A binder for a surface of charged side chains mixed with greasy ones faces a chemical problem: it must cover the hydrocarbon without stranding a charge away from water. Our target, a bacterial DUF2267 domain-containing protein, offers such a surface, and we approach it with a helical minibinder of 84 residues. Every structure and binding effect here is computed, and none is measured.

The target: MNYDTFVGQVQHRARLGSKGDAVAAIRSTLETLAERLTMEEARDLASQLPREIGIYLAIMPELYAQRMSLDDFFQLVAARGGVDVPGAVYHARVVMEVLGEAVSPGEIQDICAQLPEEFRSLIEAGSHGQLKRH

The starting binder: SEEEEIEEEVIEDILKLFRDNPKLMRALLKNLKKLVEEEDDEEYKKFLKRLFKRAYENYKFMWEYYGGEFDEEMEEEEKEVFNN

Backbone model:
Amino acid sequence: MNYDTFVGQVQHRARLGSKGDAVAAIRSTLETLAERLTMEEARDLASQLPREIGIYLAIMPELYAQRMSLDDFFQLVAARGGVDVPGAVYHARVVMEVLGEAVSPGEIQDICAQLPEEFRSLIEAGSHGQLKRH
Amino acid sequence: SEEEEIEEEVIEDILKLFRDNPKLMRALLKNLKKLVEEEDDEEYKKFLKRLFKRAYENYKFMWEYYGGEFDEEMEEEEKEVFNN
């Protein structure tokens, strides 16, 4: 999946009015996800994405594997994306769904193994994307 | 070109995250140097070097506002990125 396709899918599924809004949703979600993953897992995930998307995971400072609740995750996504928390939940689920279609099932399983159970519904959105292709 | 415009938009989006915090910008520069060194694809390496150059320019500009001594370590790292 290339950059234009990834961004276009997020824009379409999240019902966003501009490409810039879709990029903001992608950026805010992936940056926050990177802080919750180990550096190795964030880089492995990034290697399977379009490079202009994966860079948001790969460039984060040495703050990887931060302790973060699911609530904290969505509050950070909202702040970084310039939206309210319900909007951030919706955007993050859409981004994870498109991500799950872009990466291997094994990578999604590795991420699930690293995260607390409360993150399951978010990560399962990505798993559903791979398992339920049209 | 359209590809250059996309890359410039991505670079600017990334820089917005770090522009307010010199410590984070410094951490970004160190991480980017590692990424450039490890990257085998020449086209992507060019993109990473452009991002590094823009981040470095922003980092230098921050010193003008904060009035501190310029970071000799980061100056040497910039030379290594572009001399190799």
């Amino acid at each position: 999946m290339n950059y234009d396709t990834f961004v276009g899918q997020v824009q379409h599924r999240a019902r966003l009015g501009s490409k810039g809004d879709a990029v903001a949703a992608i950026r805010s979600t992936l940056e926050t996800l990177a802080e919750r993953l180990t550096m190795e897992e964030a880089r492995d995930l990034a290697s399977q994405l379009p490079r202009e998307i994966g860079i948001y995971l790969a460039i984060m400072p040495e703050l990887y594997a931060q302790r973060m609740s699911l609530d904290d995750f969505f509050q950070l996504v909202a702040a970084r994306g310039g939206v309210d928390v319900p909007g951030a939940v919706y955007h993050a689920r859409v981004v994870m769904e498109v991500l799950g279609e872009a990466v291997s099932p094994g990578e999604i399983q590795d991420i699930c193994a690293q995260l607390p159970e409360e993150f399951r519904s978010l990560i399962e959105a990505g798993s559903h994307g791979q398992l339920k292709r049209h | 070109s359209e590809e250059e415009e996309i890359e410039e938009e991505v670079i600017e989006d990334i820089l917005k995250l770090f522009r307010d915090n010199p410590k984070l910008m410094r951490a970004l520069l160190k991480n980017l140097k590692k990424l450039v060194e490890e990257e085998d694809d020449e086209e992507y390496k060019k993109f990473l070097k452009r991002l590094f150059k823009r981040a470095y320019e922003n980092y230098k500009f921050m010193w003008e506002y904060y009035g501190g001594e310029f970071d000799e370590e980061m100056e040497e790292e910039e030379k290594e990125v572009f001399n190799n």

Mutations are always in the binder, and each trial is compared with the parent, the best design so far.

## Trial 1: positions 6, 28 and 77

We begin with I6->E, L28->F and E77->I, in helices 1, 2 and 4. The starting binder has no reliable placement, so we cannot say what these residues touch. Together, the mutations seem unfavorable to predicted binding. The variant is just as hard to place, leaving no contacts to explain why.

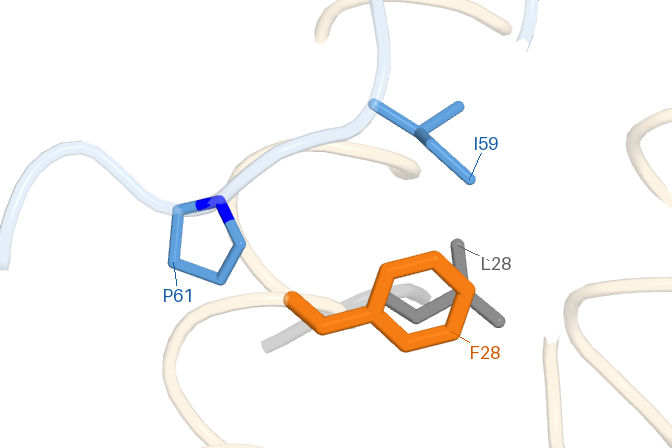
L28->F near target I59 and P61, with the old side chain gray, the new one orange and target residues blue. In every panel, a dashed line is a polar contact in that particular model; the text counts only contacts that most of the models share.

## Trial 2: position 28

Next comes L28->V alone, again without known contacts. Where this mutation is made, predicted affinity climbs. The binder now settles onto the target, with V28 against target I59, perhaps because the shorter side chain lets helix 2 approach closely. This becomes the parent.

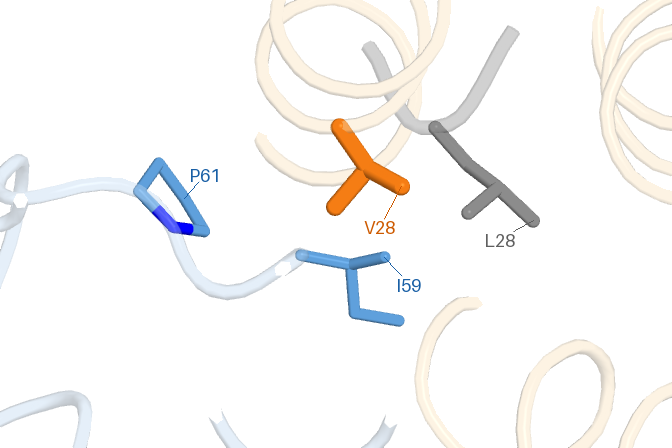
L28->V near target I59 and P61.

## Trial 3: position 39

E39->M replaces a loop glutamate that forms a salt bridge with target R51. Our calculations indicate that it strongly disfavors complex formation. The binder loses its defined position, plausibly because neutral methionine cannot supply the charge that helped hold it.

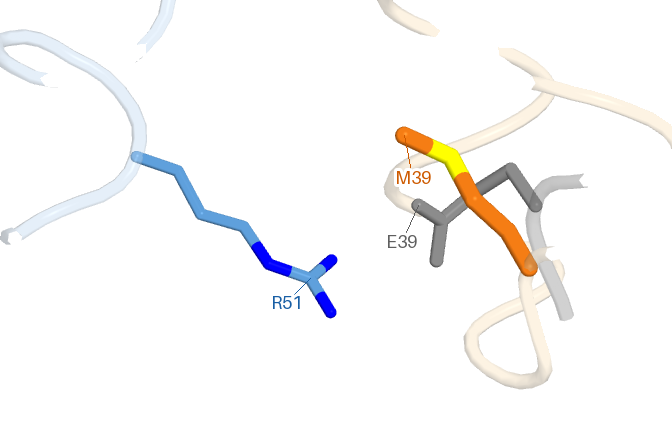
E39->M, laid onto the parent's pose, near target R51.

## Trial 4: position 6

I6->E, now alone, changes a helix 1 residue resting on target Y3 and E52. It seems highly unfavorable to predicted binding. No dependable pose survives, probably because a hydrophobic contact gives way to a negative charge beside the acidic E52.

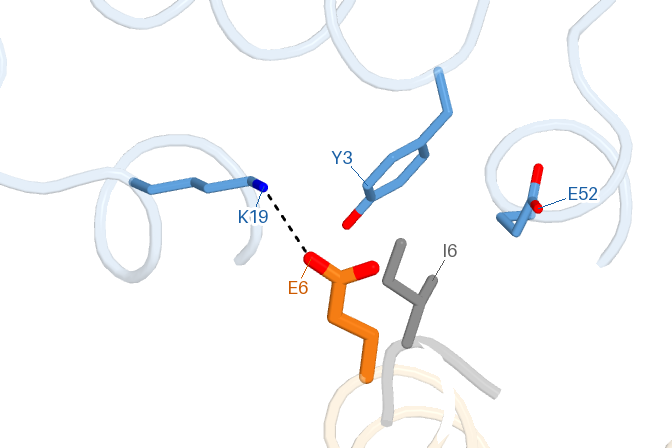
I6->E near target Y3, K19 and E52.

## Trial 5: position 31

In helix 2, N31 lies against target I59 and hydrogen bonds to the backbone of target I59 and M60. With N31->F, predicted affinity drops sharply. The binder can no longer be placed with confidence. Phenylalanine cannot make those hydrogen bonds, and its ring may be too bulky here.

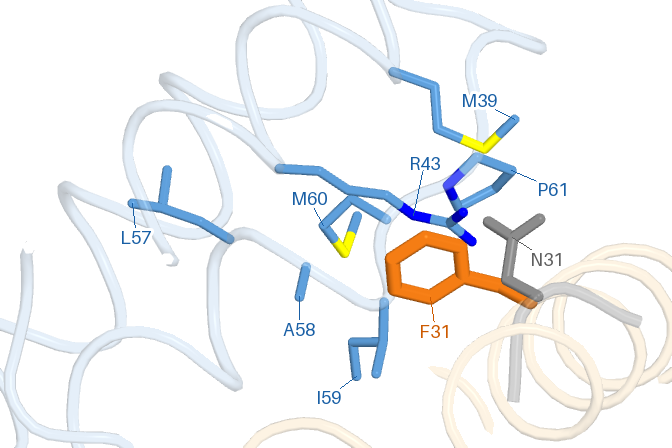
N31->F, laid onto the parent's pose, near target M39, R43 and L57 through P61.

## Trial 6: position 17

L17->Q changes a helix 1 leucine touching target E31, M60 and R80. Our calculations indicate that it favors complex formation. Q17 meets target R27 and hydrogen bonds to target E31, so an amide probably suits this charged patch better. Elsewhere, binder E7 and E9 pair with target R51 and K19, while binder E39 loses its salt bridge. We carry Q17 forward.

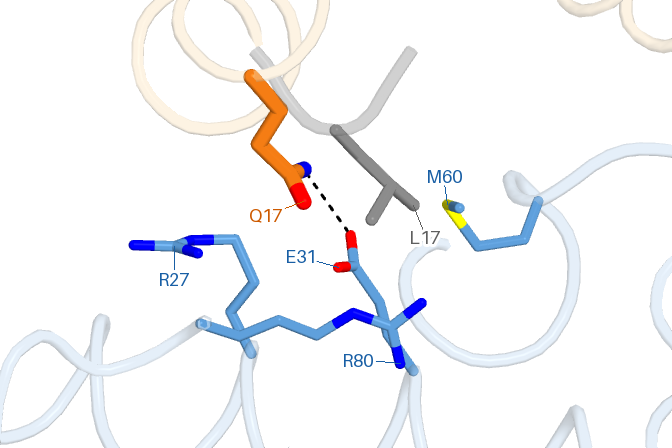
L17->Q near target R27, E31, M60 and R80.

## Trial 7: position 10

V10->I enlarges a helix 1 residue that sits on target Y3 and E52. In this parent, it seems unfavorable to predicted binding. I10 keeps E52 and trades Y3 for target I55 and Y56, while the salt bridges from binder E7 and E9 disappear. That rearrangement may outweigh the new packing here.

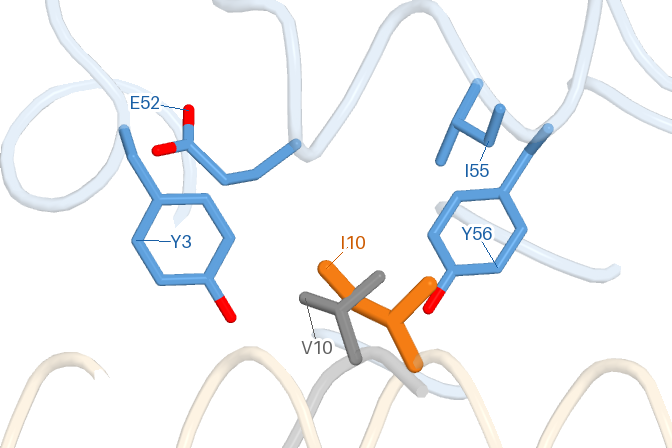
V10->I near target Y3, E52, I55 and Y56.

## Trial 8: position 13

D13, also in helix 1, forms a salt bridge with target R27 and a hydrogen bond to target Y56. Where D13->H is made, predicted affinity slips. H13 hydrogen bonds to target R27 and E31 and leans on Y56, but the ion pair is gone, as are those from binder E7 and E9. The new bonds apparently do not repay the loss in this setting.

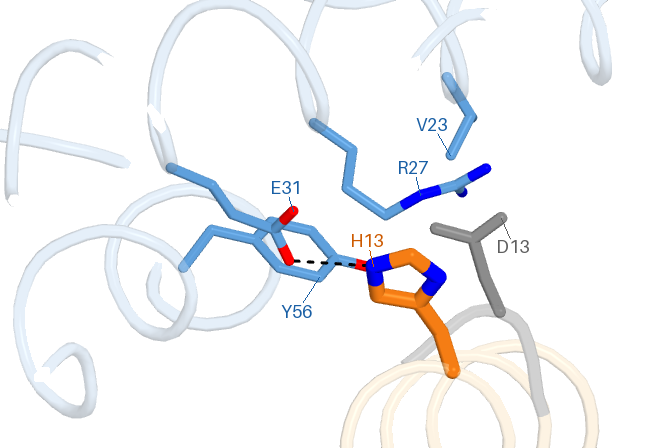
D13->H near target V23, R27, E31 and Y56.

## Trial 9: positions 10, 13 and 44

Now V10->I and D13->H come together with Y44->W. The first two replace the contacts just described, while Y44, in helix 3, rests on target R51. Our calculations indicate that the combination favors complex formation. W44 spreads across target R51, E52 and I55, I10 also covers E52 and I55, and H13 bonds to target R27 and E31. Binder E2 pairs with target K19, and binder F18 reaches target P61.

Two mutations that lose separately thus belong to a winning set. I10 and W44 may complete a shared hydrophobic patch, but W44 is never tested alone, so we cannot assign credit. All three enter the parent.

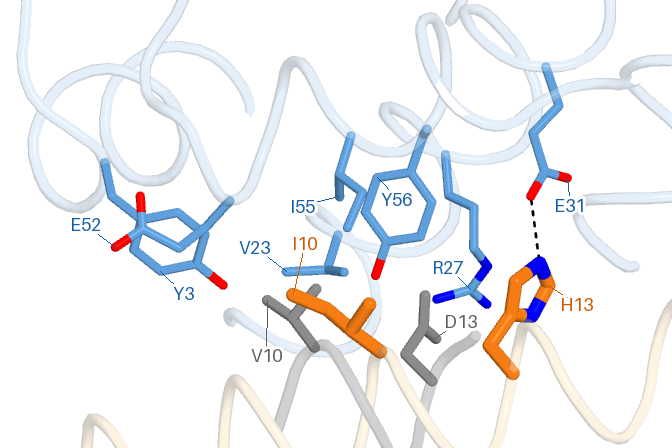
D13->H and V10->I near target Y3, V23, R27, E31, E52, I55 and Y56.

## Trial 10: position 18

F18->Y adds a hydroxyl to the helix 1 ring lying on target P61. It seems strongly unfavorable to predicted binding. Y18 moves to target M60 and hydrogen bonds to target E31, while binder I6, I10 and H13 each give up a contact. Accommodating the hydroxyl may pull the helix out of register.

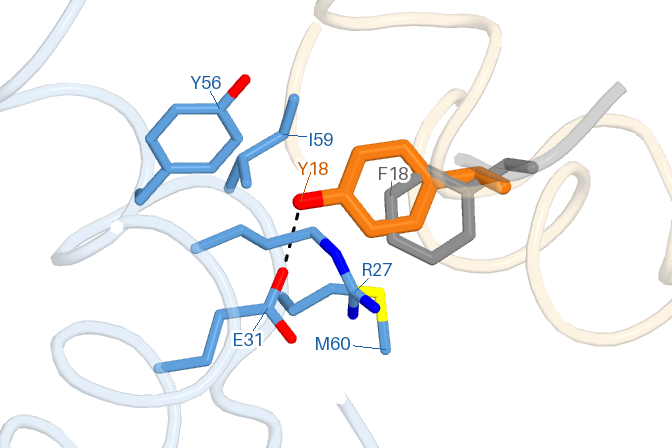
F18->Y near target R27, E31, Y56, I59 and M60, with the parent laid onto the new pose.

## Trial 11: position 34

K34->E reverses a helix 2 charge that lies against the likewise positive target R43. Predicted affinity is essentially preserved. E34 forms a salt bridge with R43, while binder E39 stops packing against target R51. Water may screen the new pair enough to make it worth little. The parent keeps K34.

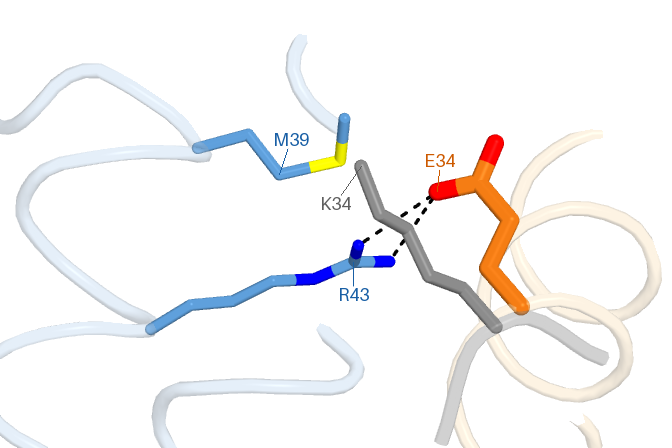
K34->E near target M39 and R43.

## Trial 12: positions 18, 74 and 78

F18->Y returns with M74->I and E78->A. F18 rests on target P61, and the two helix 4 residues make no lasting target contact. Our calculations indicate that this set strongly disfavors complex formation. The binder shifts, Y18 again moves to target M60, and helix 4's new residues remain unengaged. Given trial 10, tyrosine alone could account for the loss.

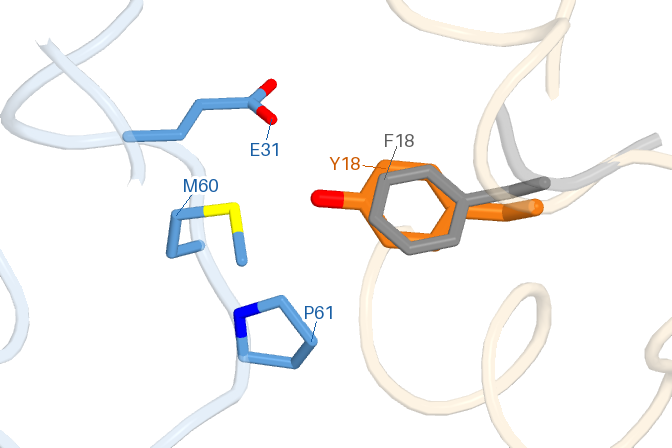
F18->Y near target E31, M60 and P61, with the parent laid onto the new pose.

## Trial 13: positions 27, 32 and 39

A27->D and L32->F change helix 2 residues touching target P61 and I59, respectively, and E39->S changes the loop residue again paired with target R51. The set seems very unfavorable to predicted binding. None of the replacements holds a contact, and binder V28 leaves target I59, although binder F47 gains packing. Added charge, added bulk or the lost salt bridge could each be responsible.

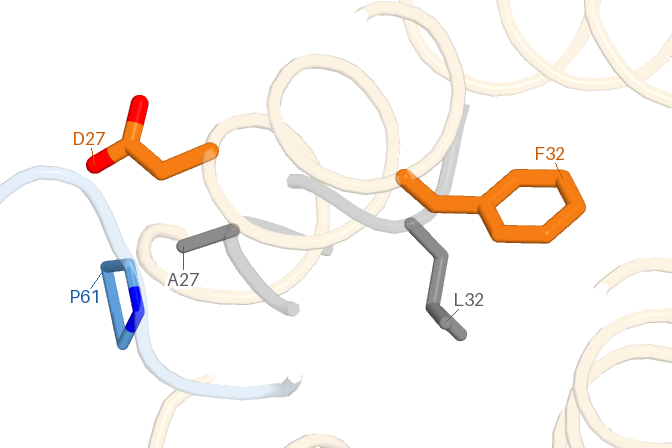
A27->D and L32->F near target P61, with the parent laid onto the new pose.

## Trial 14: position 39

E39->R reverses the charge that pairs with target R51. Where it is made, predicted affinity falls steeply. No reliable pose remains. Arginine facing arginine should repel, and the methionine result suggests that merely losing the acid is costly.

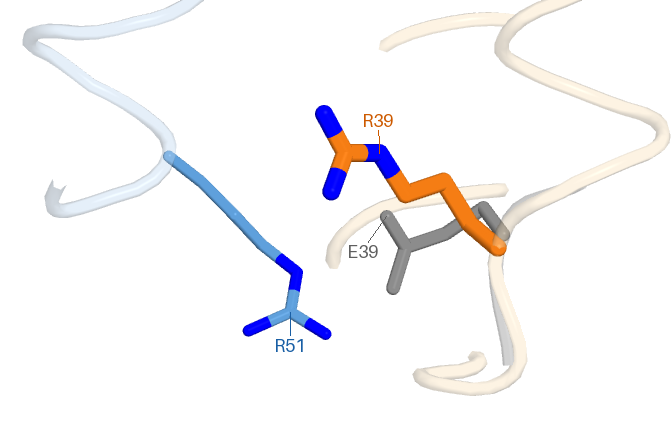
E39->R, laid onto the parent's pose, near target R51.

## Trial 15: positions 24, 47 and 48

L24->E changes a helix 2 residue on target P61, while F47->Y and L48->V change helix 3 residues that only graze target I55. Our calculations indicate that together they strongly disfavor complex formation. E24 still meets P61, Y47 and V48 make no lasting contact, and binder Q17 loses its bond to target E31. A charge against proline may be costly, but so may altered packing within the binder.

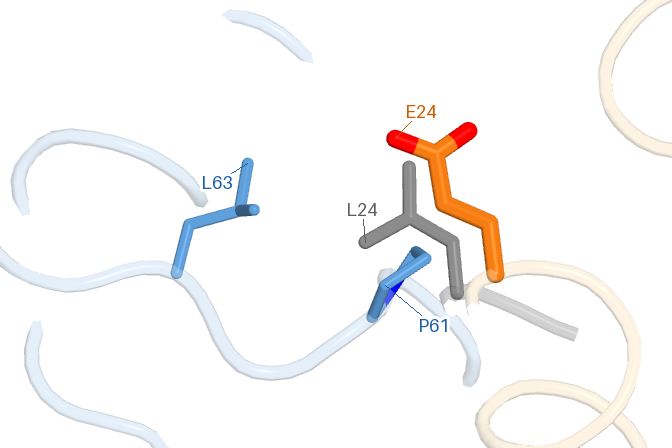
L24->E near target P61 and L63.

## Trial 16: position 66

Y66->L changes a helix 3 residue with no persistent target contact. It seems inconsequential for predicted binding. Leucine also stays clear of the target, which probably explains the indifference, and the parent is unchanged.

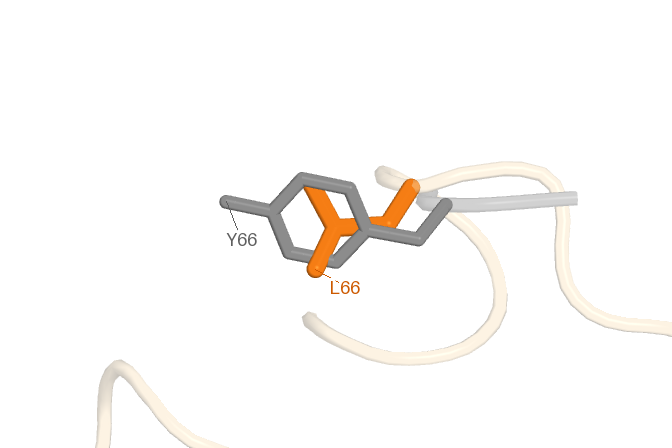
Y66->L, with no target residue close enough to draw.

## The design and its target

The best design comes from trial 9 and carries V10->I, D13->H, L17->Q, L28->V and Y44->W. Its interface is confidently modelled, and its predicted binding is far better than the starting binder's.

Its sequence: SEEEEIEEEIIEHILKQFRDNPKLMRAVLKNLKKLVEEEDDEEWKKFLKRLFKRAYENYKFMWEYYGGEFDEEMEEEEKEVFNN

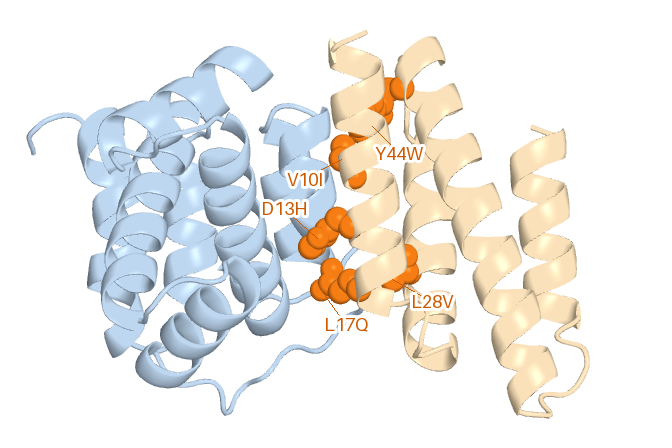
The whole complex, with the target pale blue, the binder pale orange and side chains that differ from the start as orange spheres.

The predictions favor a close nonpolar fit around target A58, I59 and P61, supplied by binder I14, F18, L24, A27, V28, L32 and L35. Compact valine is preferred to leucine at 28, with the small amide of N31 bonding to the target backbone alongside. Binder I6, I10 and W44 cover a second patch, around target Y3, E52 and I55, though I10 and H13 are favored only in the combination with W44.

At the charged patches, the predictions favor hydrogen-bonding side chains at binder 13 and 17, facing target R27 and E31, and a glutamate at 39 near target R51. Binder positions 34 and 66 tolerate the changes tried. What the predictions advise against is an acid at 6, a hydroxyl on the ring at 18, a bulky aromatic at 31 and the loss of negative charge at 39.